The target was UPF0146 protein A4E40_01169 from Methanomicrobiales.

Target sequence: MAGLKHIERNIASYIAKYYHNVAEIGVGQNPETALILRDYGVKVFCTDIRPSPTIPGVRIVCDDIFAPNLELYRGLDLIYSIRPHEEMMPGLIALAREVDCDLLVYHLGFEGFQNGGELIDCGVILHRYFRGQNPSNRVF

Starting nanobody, numbered sequentially along the chain: QLQLVESGGGLVQAGGSMRLSCAASGTITNYYMGWHRQAPGKQRELVAKISDGGTFYDDSVKGRFTISRDNTKNTVYLQMNSLKVEDTAVYYCAATRGGGRSEIYWGQGTQVTVSS

In silico complex, binder last:
């Protein structure tokens, strides 16, 4: 088996420990985190604004973070994004707030957005910019 | 409404093996099923979980513990091998459908004690 990238493995392991029904926003051409999550038994789909190439084993939906189809995201406990452009950040936060789920973001090589949110060290640094509020928000 | 009943706990020597069972009162096919444990004075922590899509293990038990399920019997198992004293805890079975509003159902727990 070919080796997996350390970054994607660490992100996926953290997410799989705490979350069950998740979406990756802005997947681009790299579905490796979502593939690892699927293998851990997490329900995951991905979105991107561009028509994405078909990637076996991952559901990818075309959706615009600035005018999202909210029905896609109902019932999620997490949305996450890996290396989003800074301009996406207000849309990510607005979506997480509307869905009432957590938002996790991985940034590479620069400061986080605004105050950086809550920092999580799981072998890489994740930023939680929004924490959902619901009756069943205990960690499973 | 799903009820969970654990069994199979007890006393075992370090290095030994033990198998826990969790019987559910209804179908478990669409659930994430999990085992958690709580050692004296510690918070409850995830040990392993299983769904139709795969399994996840805490690093402390990888390679030693195996979670499995039998959907026809609505039962989940935890096979524990190479047991260590630090595995001593009350083990709880849990179930959830997942998502932000999902309820978590818990069993009452079964004690596992590993002696040196």

All structures and binding outcomes described here were predicted by computation, and none was measured.

The first mutant carried T96V in the binder's CDR3 loop, where Thr96 had rested against target Phe140. The result was a large predicted loss, and the starting design remained the running best. The mutant could not be placed reliably on the target. Valine has nearly the shape of threonine but a methyl in place of its hydroxyl, so the hydroxyl probably mattered. It had made no hydrogen bond to the target and may instead have supported the loop.

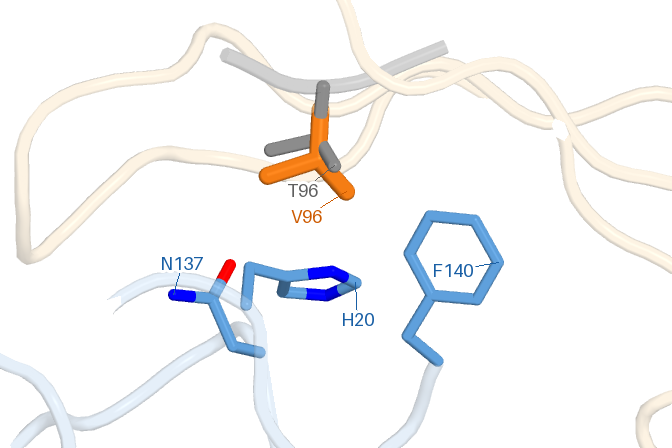
T96V near target His20, Asn137 and Phe140, with the old side chain in gray, the new one in orange and target residues in blue. Each close-up shows one of several predicted models, with close polar atoms joined by dashes; only those that persist from model to model count as bonds in the text.

D58L replaced a CDR2 aspartate that had formed a salt bridge with target Lys17. This mutant ranked worse than the start and was dropped. Its position on the target was uncertain, but leucine cannot pair with a positive charge, and the missing attraction was a plausible cause.

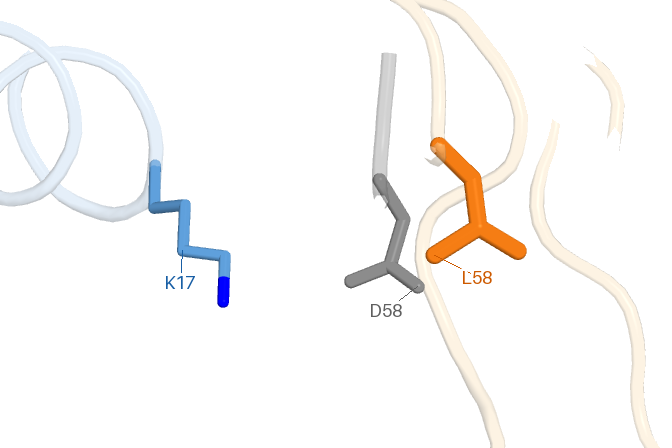
D58L shown with target Lys17.

In CDR3, G98N added a side chain to Gly98, which had only grazed target His20. The modelled interaction got weaker, so glycine stayed. No dependable structure of the complex emerged, and the faint original contact did not explain the loss. The loop may have needed glycine's backbone freedom here.

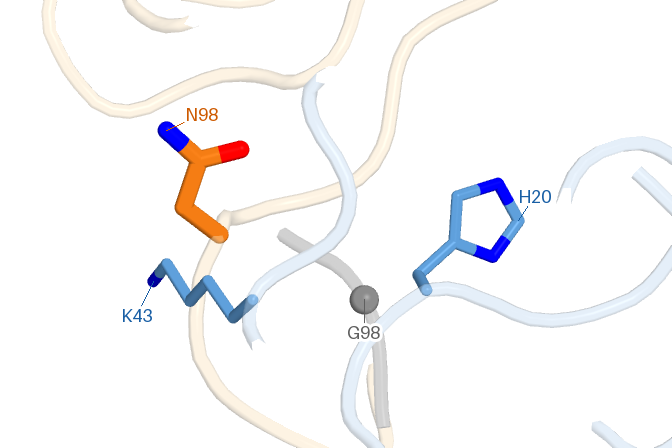
G98N superimposed on the earlier design's pose, near target His20 and Lys43.

S51A changed the CDR2 serine that had hydrogen-bonded to the backbone of target Gly41. The replacement was expected to reduce affinity and was not kept. The binding geometry was left unresolved. Alanine is essentially serine without the hydroxyl, which suggested that this small polar group had helped hold CDR2 against the target loop.

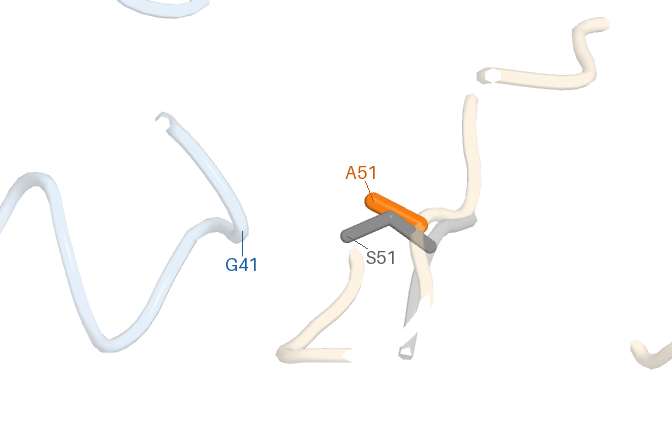
S51A beside target Gly41.

S102H altered CDR3 at Ser102, whose backbone had made a hydrogen bond to target Ser136. A predicted loss followed, leaving the start as the running best. There was no trustworthy arrangement to inspect. Histidine retains the backbone groups needed for that bond, so any harm was probably indirect, perhaps through the larger ring shifting the loop.

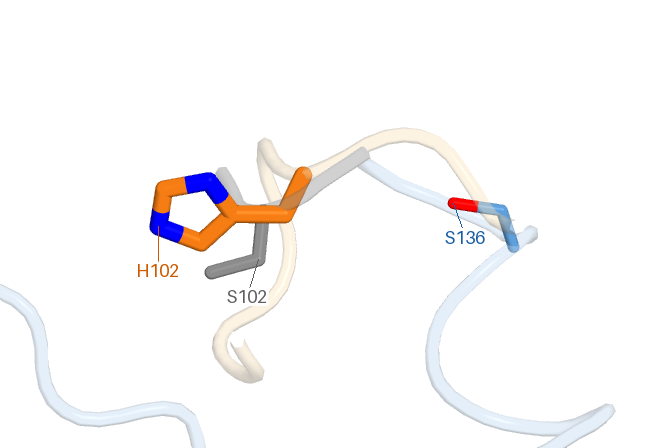
S102H shown with target Ser136.

T96H put an imidazole ring in place of binder Thr96, the neighbour of target Phe140. The mutant ranked far worse than the start, and threonine was retained. It had no well-defined placement on the target. Crowding was possible, but size alone could not account for the earlier valine result. Together, the two suggested that this position favored a side chain both small and polar.

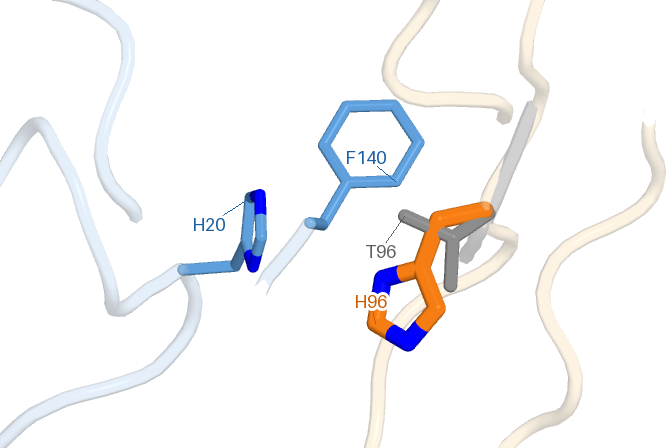
T96H overlaid on the earlier design's pose, with target His20 and Phe140.

F56W and D58W were made together in CDR2. Binder Phe56 had lain against target Ser13, Ala16, Lys17 and Tyr40, all in helices, while Asp58 had paired with Lys17. The modelled interaction became much weaker, and neither replacement was kept. The complex could not be predicted with confidence. Two bulky indoles may have overfilled this surface, and the charge facing Lys17 was also gone, but the effects could not be separated.

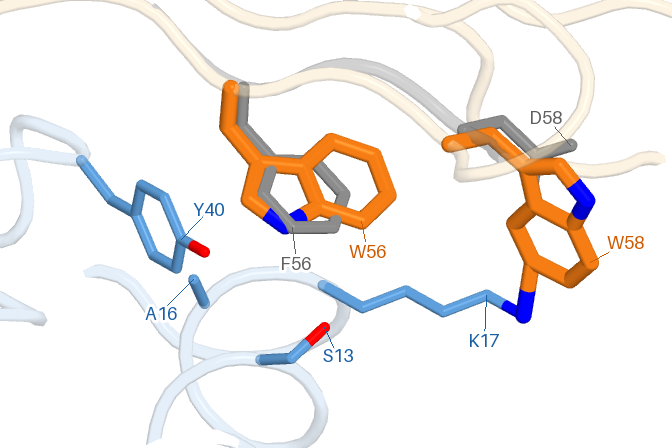
F56W and D58W with target Ser13, Ala16, Lys17 and Tyr40.

G100Y placed an aromatic side chain in CDR3, where Gly100 had hydrogen-bonded through its backbone to target Asn134 and to the backbone of target Gly75. This gave a predicted gain, and the mutant became the running best. Tyr100 kept the Gly75 bond, packed against target Gly75, Asp100 and Asn134, and hydrogen-bonded to that aspartate. Elsewhere, binder Lys49 stopped packing against target His20, and binder Ser102 lost its bond to Ser136. The added surface of the ring, with a hydroxyl suited to polar surroundings, apparently outweighed those losses.

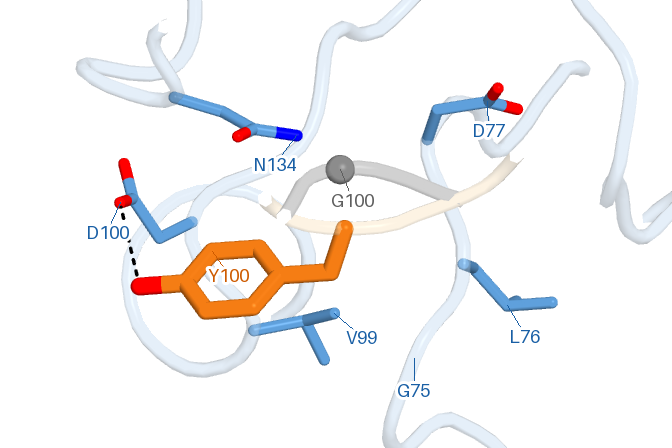
G100Y among target Gly75, Leu76, Asp77, Val99, Asp100 and Asn134.

On that background, S102G removed the side chain of binder Ser102, which by then only brushed target Pro135 and Asn137. It was expected to reduce affinity sharply, so serine stayed. Gly102 retained just a marginal contact with Asn137, too small a difference to explain the outcome. Since histidine had also ranked worse here, serine may have helped set the loop's shape in a way that neither alternative could.

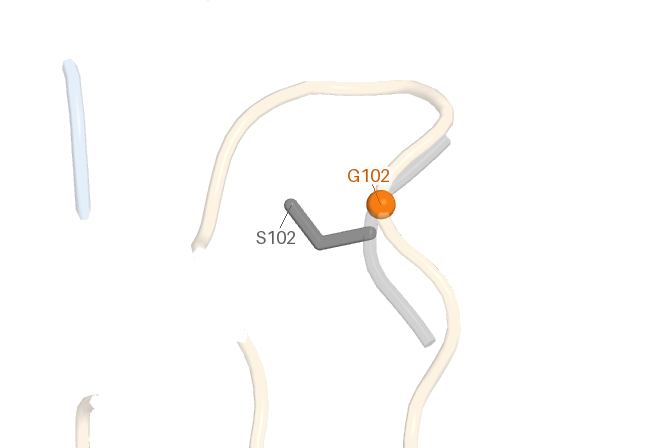
S102G, with no target residue near enough to be drawn.

Y32F removed the hydroxyl from Tyr32 in CDR1. In the running best, this tyrosine had hydrogen-bonded to the backbone of target His20, Gly41 and Lys43 and leaned on His20 and Phe140. The modelled interaction got stronger, and Y32F was carried forward with G100Y. Phe32 packed against target His20 and Lys43 without any hydrogen bonds. The contacts alone did not explain the gain. Possibly those bonds had not repaid the cost of taking the hydroxyl out of water, or the ring settled better without them.

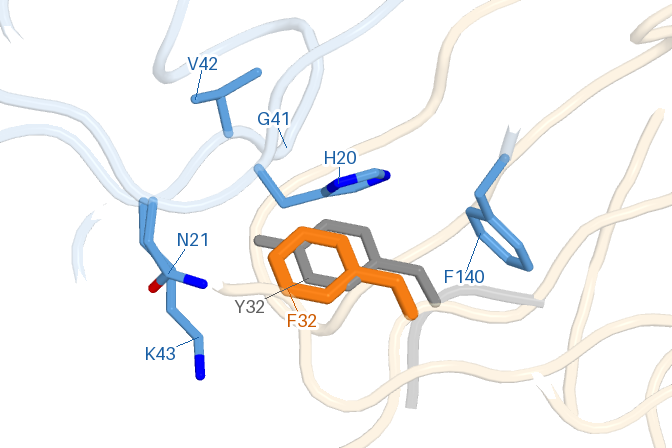
Y32F with target His20, Asn21, Gly41, Val42, Lys43 and Phe140.

G53A and G54Y changed adjacent CDR2 glycines. Gly53 had made glancing contact with target Arg38, Asp39 and Gly41, and Gly54 with Asp39, Tyr40 and Gly41. The pair produced a large predicted loss and was discarded. No reliable bound structure was obtained. The turn may have required glycine at position 54 or lacked room for tyrosine, although neither replacement was tested alone.

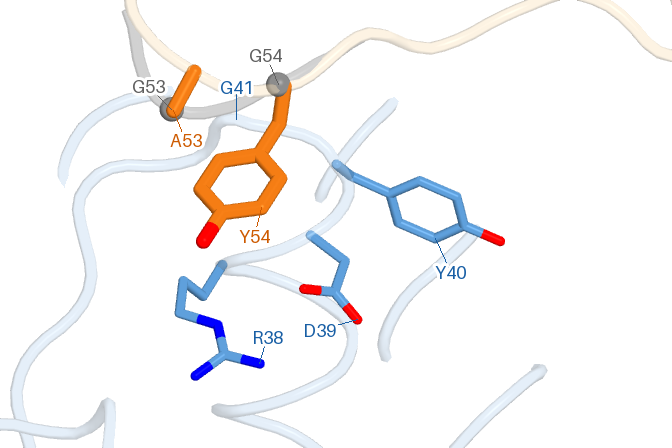
G53A and G54Y superimposed on the earlier design's pose, beside target Arg38, Asp39, Tyr40 and Gly41.

The next mutant combined G53T in CDR2 with R101H in CDR3. Gly53 had sat at the fringe of target Arg38, Asp39 and Gly41, while Arg101 had formed a salt bridge with target Asp100. It ranked far better, and both replacements joined Y32F and G100Y in the running best. Thr53 hydrogen-bonded to the backbone of Arg38, and His101 made a hydrogen bond to Asp100 in place of the salt bridge. Binder Leu46, Ser51 and Thr96 also gained packing against target Lys17, Gly41 and His20, respectively. This suggested a closer fit across the interface, though neither replacement could be credited individually.

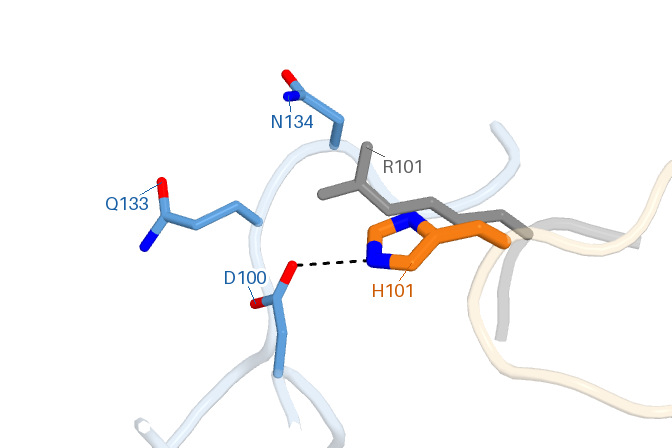
R101H with target Asp100, Gln133 and Asn134.

Y100P exchanged binder Tyr100 for proline. By this stage the tyrosine had lain against target Asp77, Cys101, Asp102, Gly132 and Pro135. It had also hydrogen-bonded to Asp102 and the Gly132 backbone, and its own backbone had paired with that of target Leu76. The modelled interaction weakened, and tyrosine was kept. Pro100 packed only against target Gly75, while binder Thr96 lost its His20 contact and His101 its bond to target Asp100. Proline lacks both the reach of tyrosine and a backbone NH, and either could have contributed.

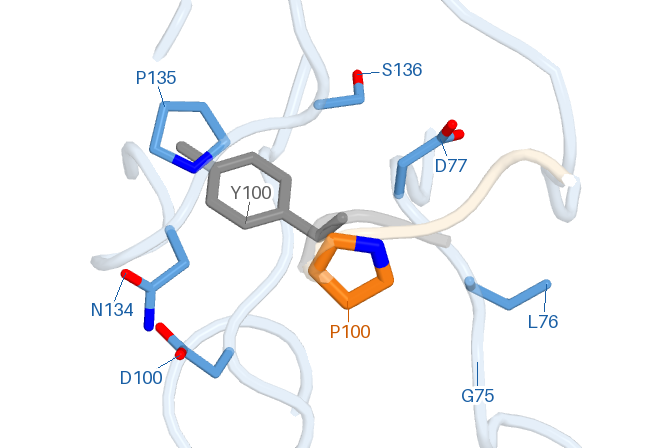
Y100P near target Gly75, Leu76, Asp77, Asp100 and Asn134 through Ser136.

K49S shortened Lys49 in CDR2. The lysine had hydrogen-bonded to target His20 and to the backbone of Ala16 and Lys17, while lying against Lys17, His20 and Phe140. The predicted loss was large, and the running best was unchanged. The mutant found no convincing position on the target. Serine was probably too short to reach the backbone carbonyls near the end of the target helix, which are natural partners for a lysine's positive tip.

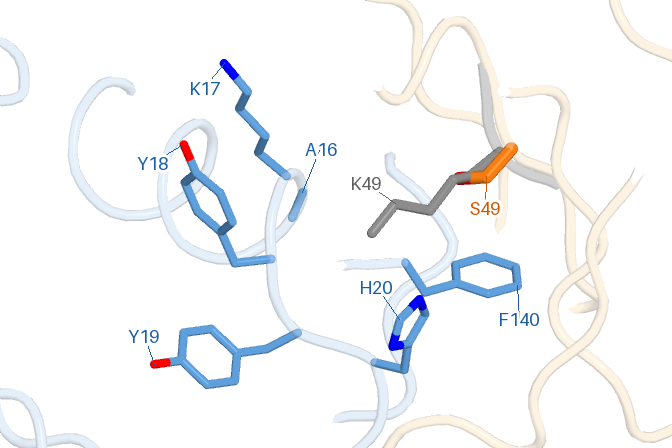
K49S overlaid on the earlier design's pose, with target Ala16 through His20 and Phe140.

Y100D introduced a carboxylate where binder Tyr100 had contacted target Leu76, Asp77, Cys101, Asp102, Gly132 and Pro135. It was expected to reduce affinity and was set aside. The new aspartate packed against target Gly75 and bonded to it backbone to backbone, but the wider contacts of the ring vanished. As with proline, the contacts of binder Thr96 with target His20 and binder His101 with target Asp100 were lost. Reduced packing was a likely cause, perhaps compounded by repulsion from the target's nearby aspartates.

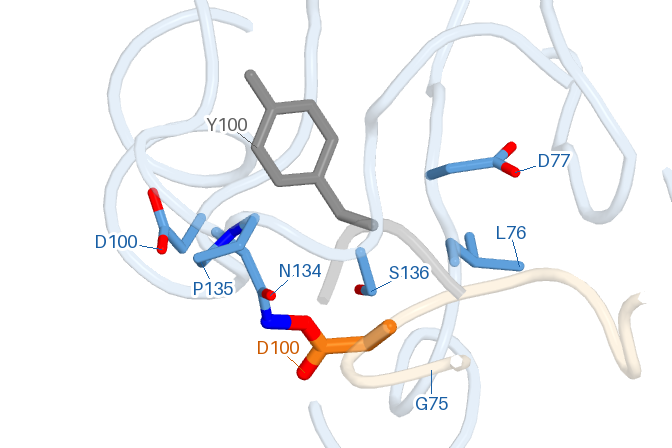
Y100D near target Gly75, Leu76, Asp77, Asp100 and Asn134 through Ser136.

T53V and Y100R were tested together. Binder Thr53 had hydrogen-bonded to the backbone of target Arg38, and Tyr100 had occupied the patch around target Asp77, Asp102 and Gly132. The mutant ranked worse, and neither replacement was carried forward. Val53 packed against target Gly41 and Lys43 without the hydrogen bond. Arg100 made a backbone bond to target Gly75 and engaged target Asp100 through a salt bridge, packing and a bond to its backbone. Binder Phe32 gained contact with target Phe140, and the backbone of binder Gly99 bonded to target Asp77. These additions apparently did not make up for what threonine and tyrosine had provided, though the share of each was unknown.

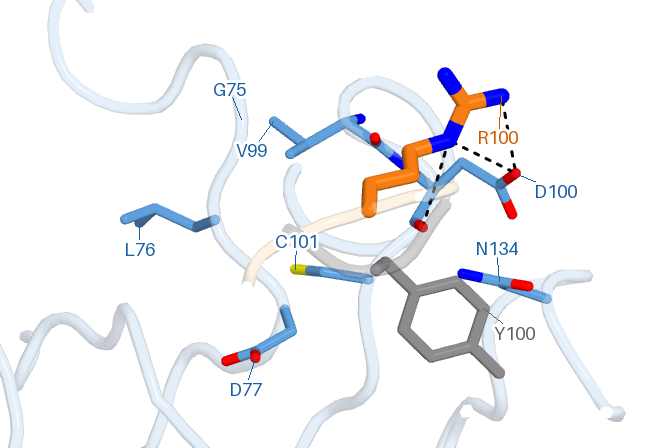
Y100R among target Gly75, Leu76, Asp77, Val99, Asp100, Cys101 and Asn134.

The best design overall carried Y32F, G53T, G100Y and R101H. It ranked far better than the start, and its interface was predicted with confidence.

Final sequence: QLQLVESGGGLVQAGGSMRLSCAASGTITNYFMGWHRQAPGKQRELVAKISDTGTFYDDSVKGRFTISRDNTKNTVYLQMNSLKVEDTAVYYCAATRGGYHSEIYWGQGTQVTVSS

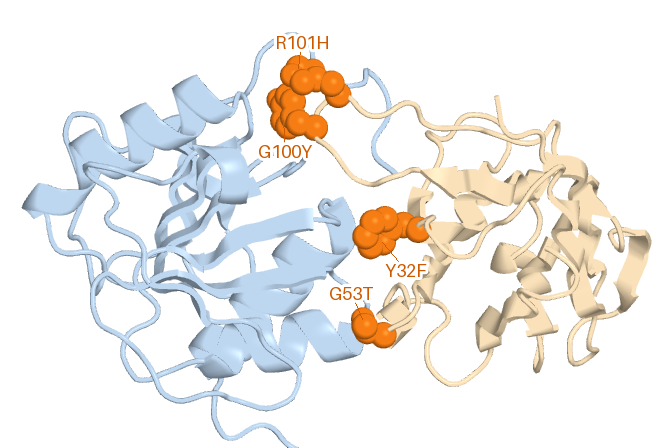
The whole final complex, with the target in pale blue, the binder in pale orange and the side chains changed from the start as orange spheres.

The predictions favored a binder that surrounded target His20 and Phe140, using Phe32, His36, Lys49, Ala94, Thr96 and Ile104. Among the positions varied there, they preferred a long, positive side chain at 49, the small, polar threonine at 96, and an aromatic ring without a hydroxyl at 32. Facing the target helices and the adjoining loop, they favored small hydroxyl-bearing residues at binder positions 51 and 53 for bonding to the backbone, with phenylalanine at 56, although the evidence for 53 and 56 came only from paired replacements. Aspartate was preferred to leucine at 58, even though its salt bridge was absent from the final interface.

Against the target's aspartate-rich patch, the predictions favored tyrosine at binder position 100, which offered both packing and hydrogen bonds, accompanied in the best design by histidine at 101. They argued against proline or a negative charge at 100, and against the paired replacements that put arginine at 100, tyrosine at 54 or tryptophans at 56 and 58. They also favored keeping binder Gly98 and Ser102, where replacements weakened the modelled interaction despite little direct contact with the target.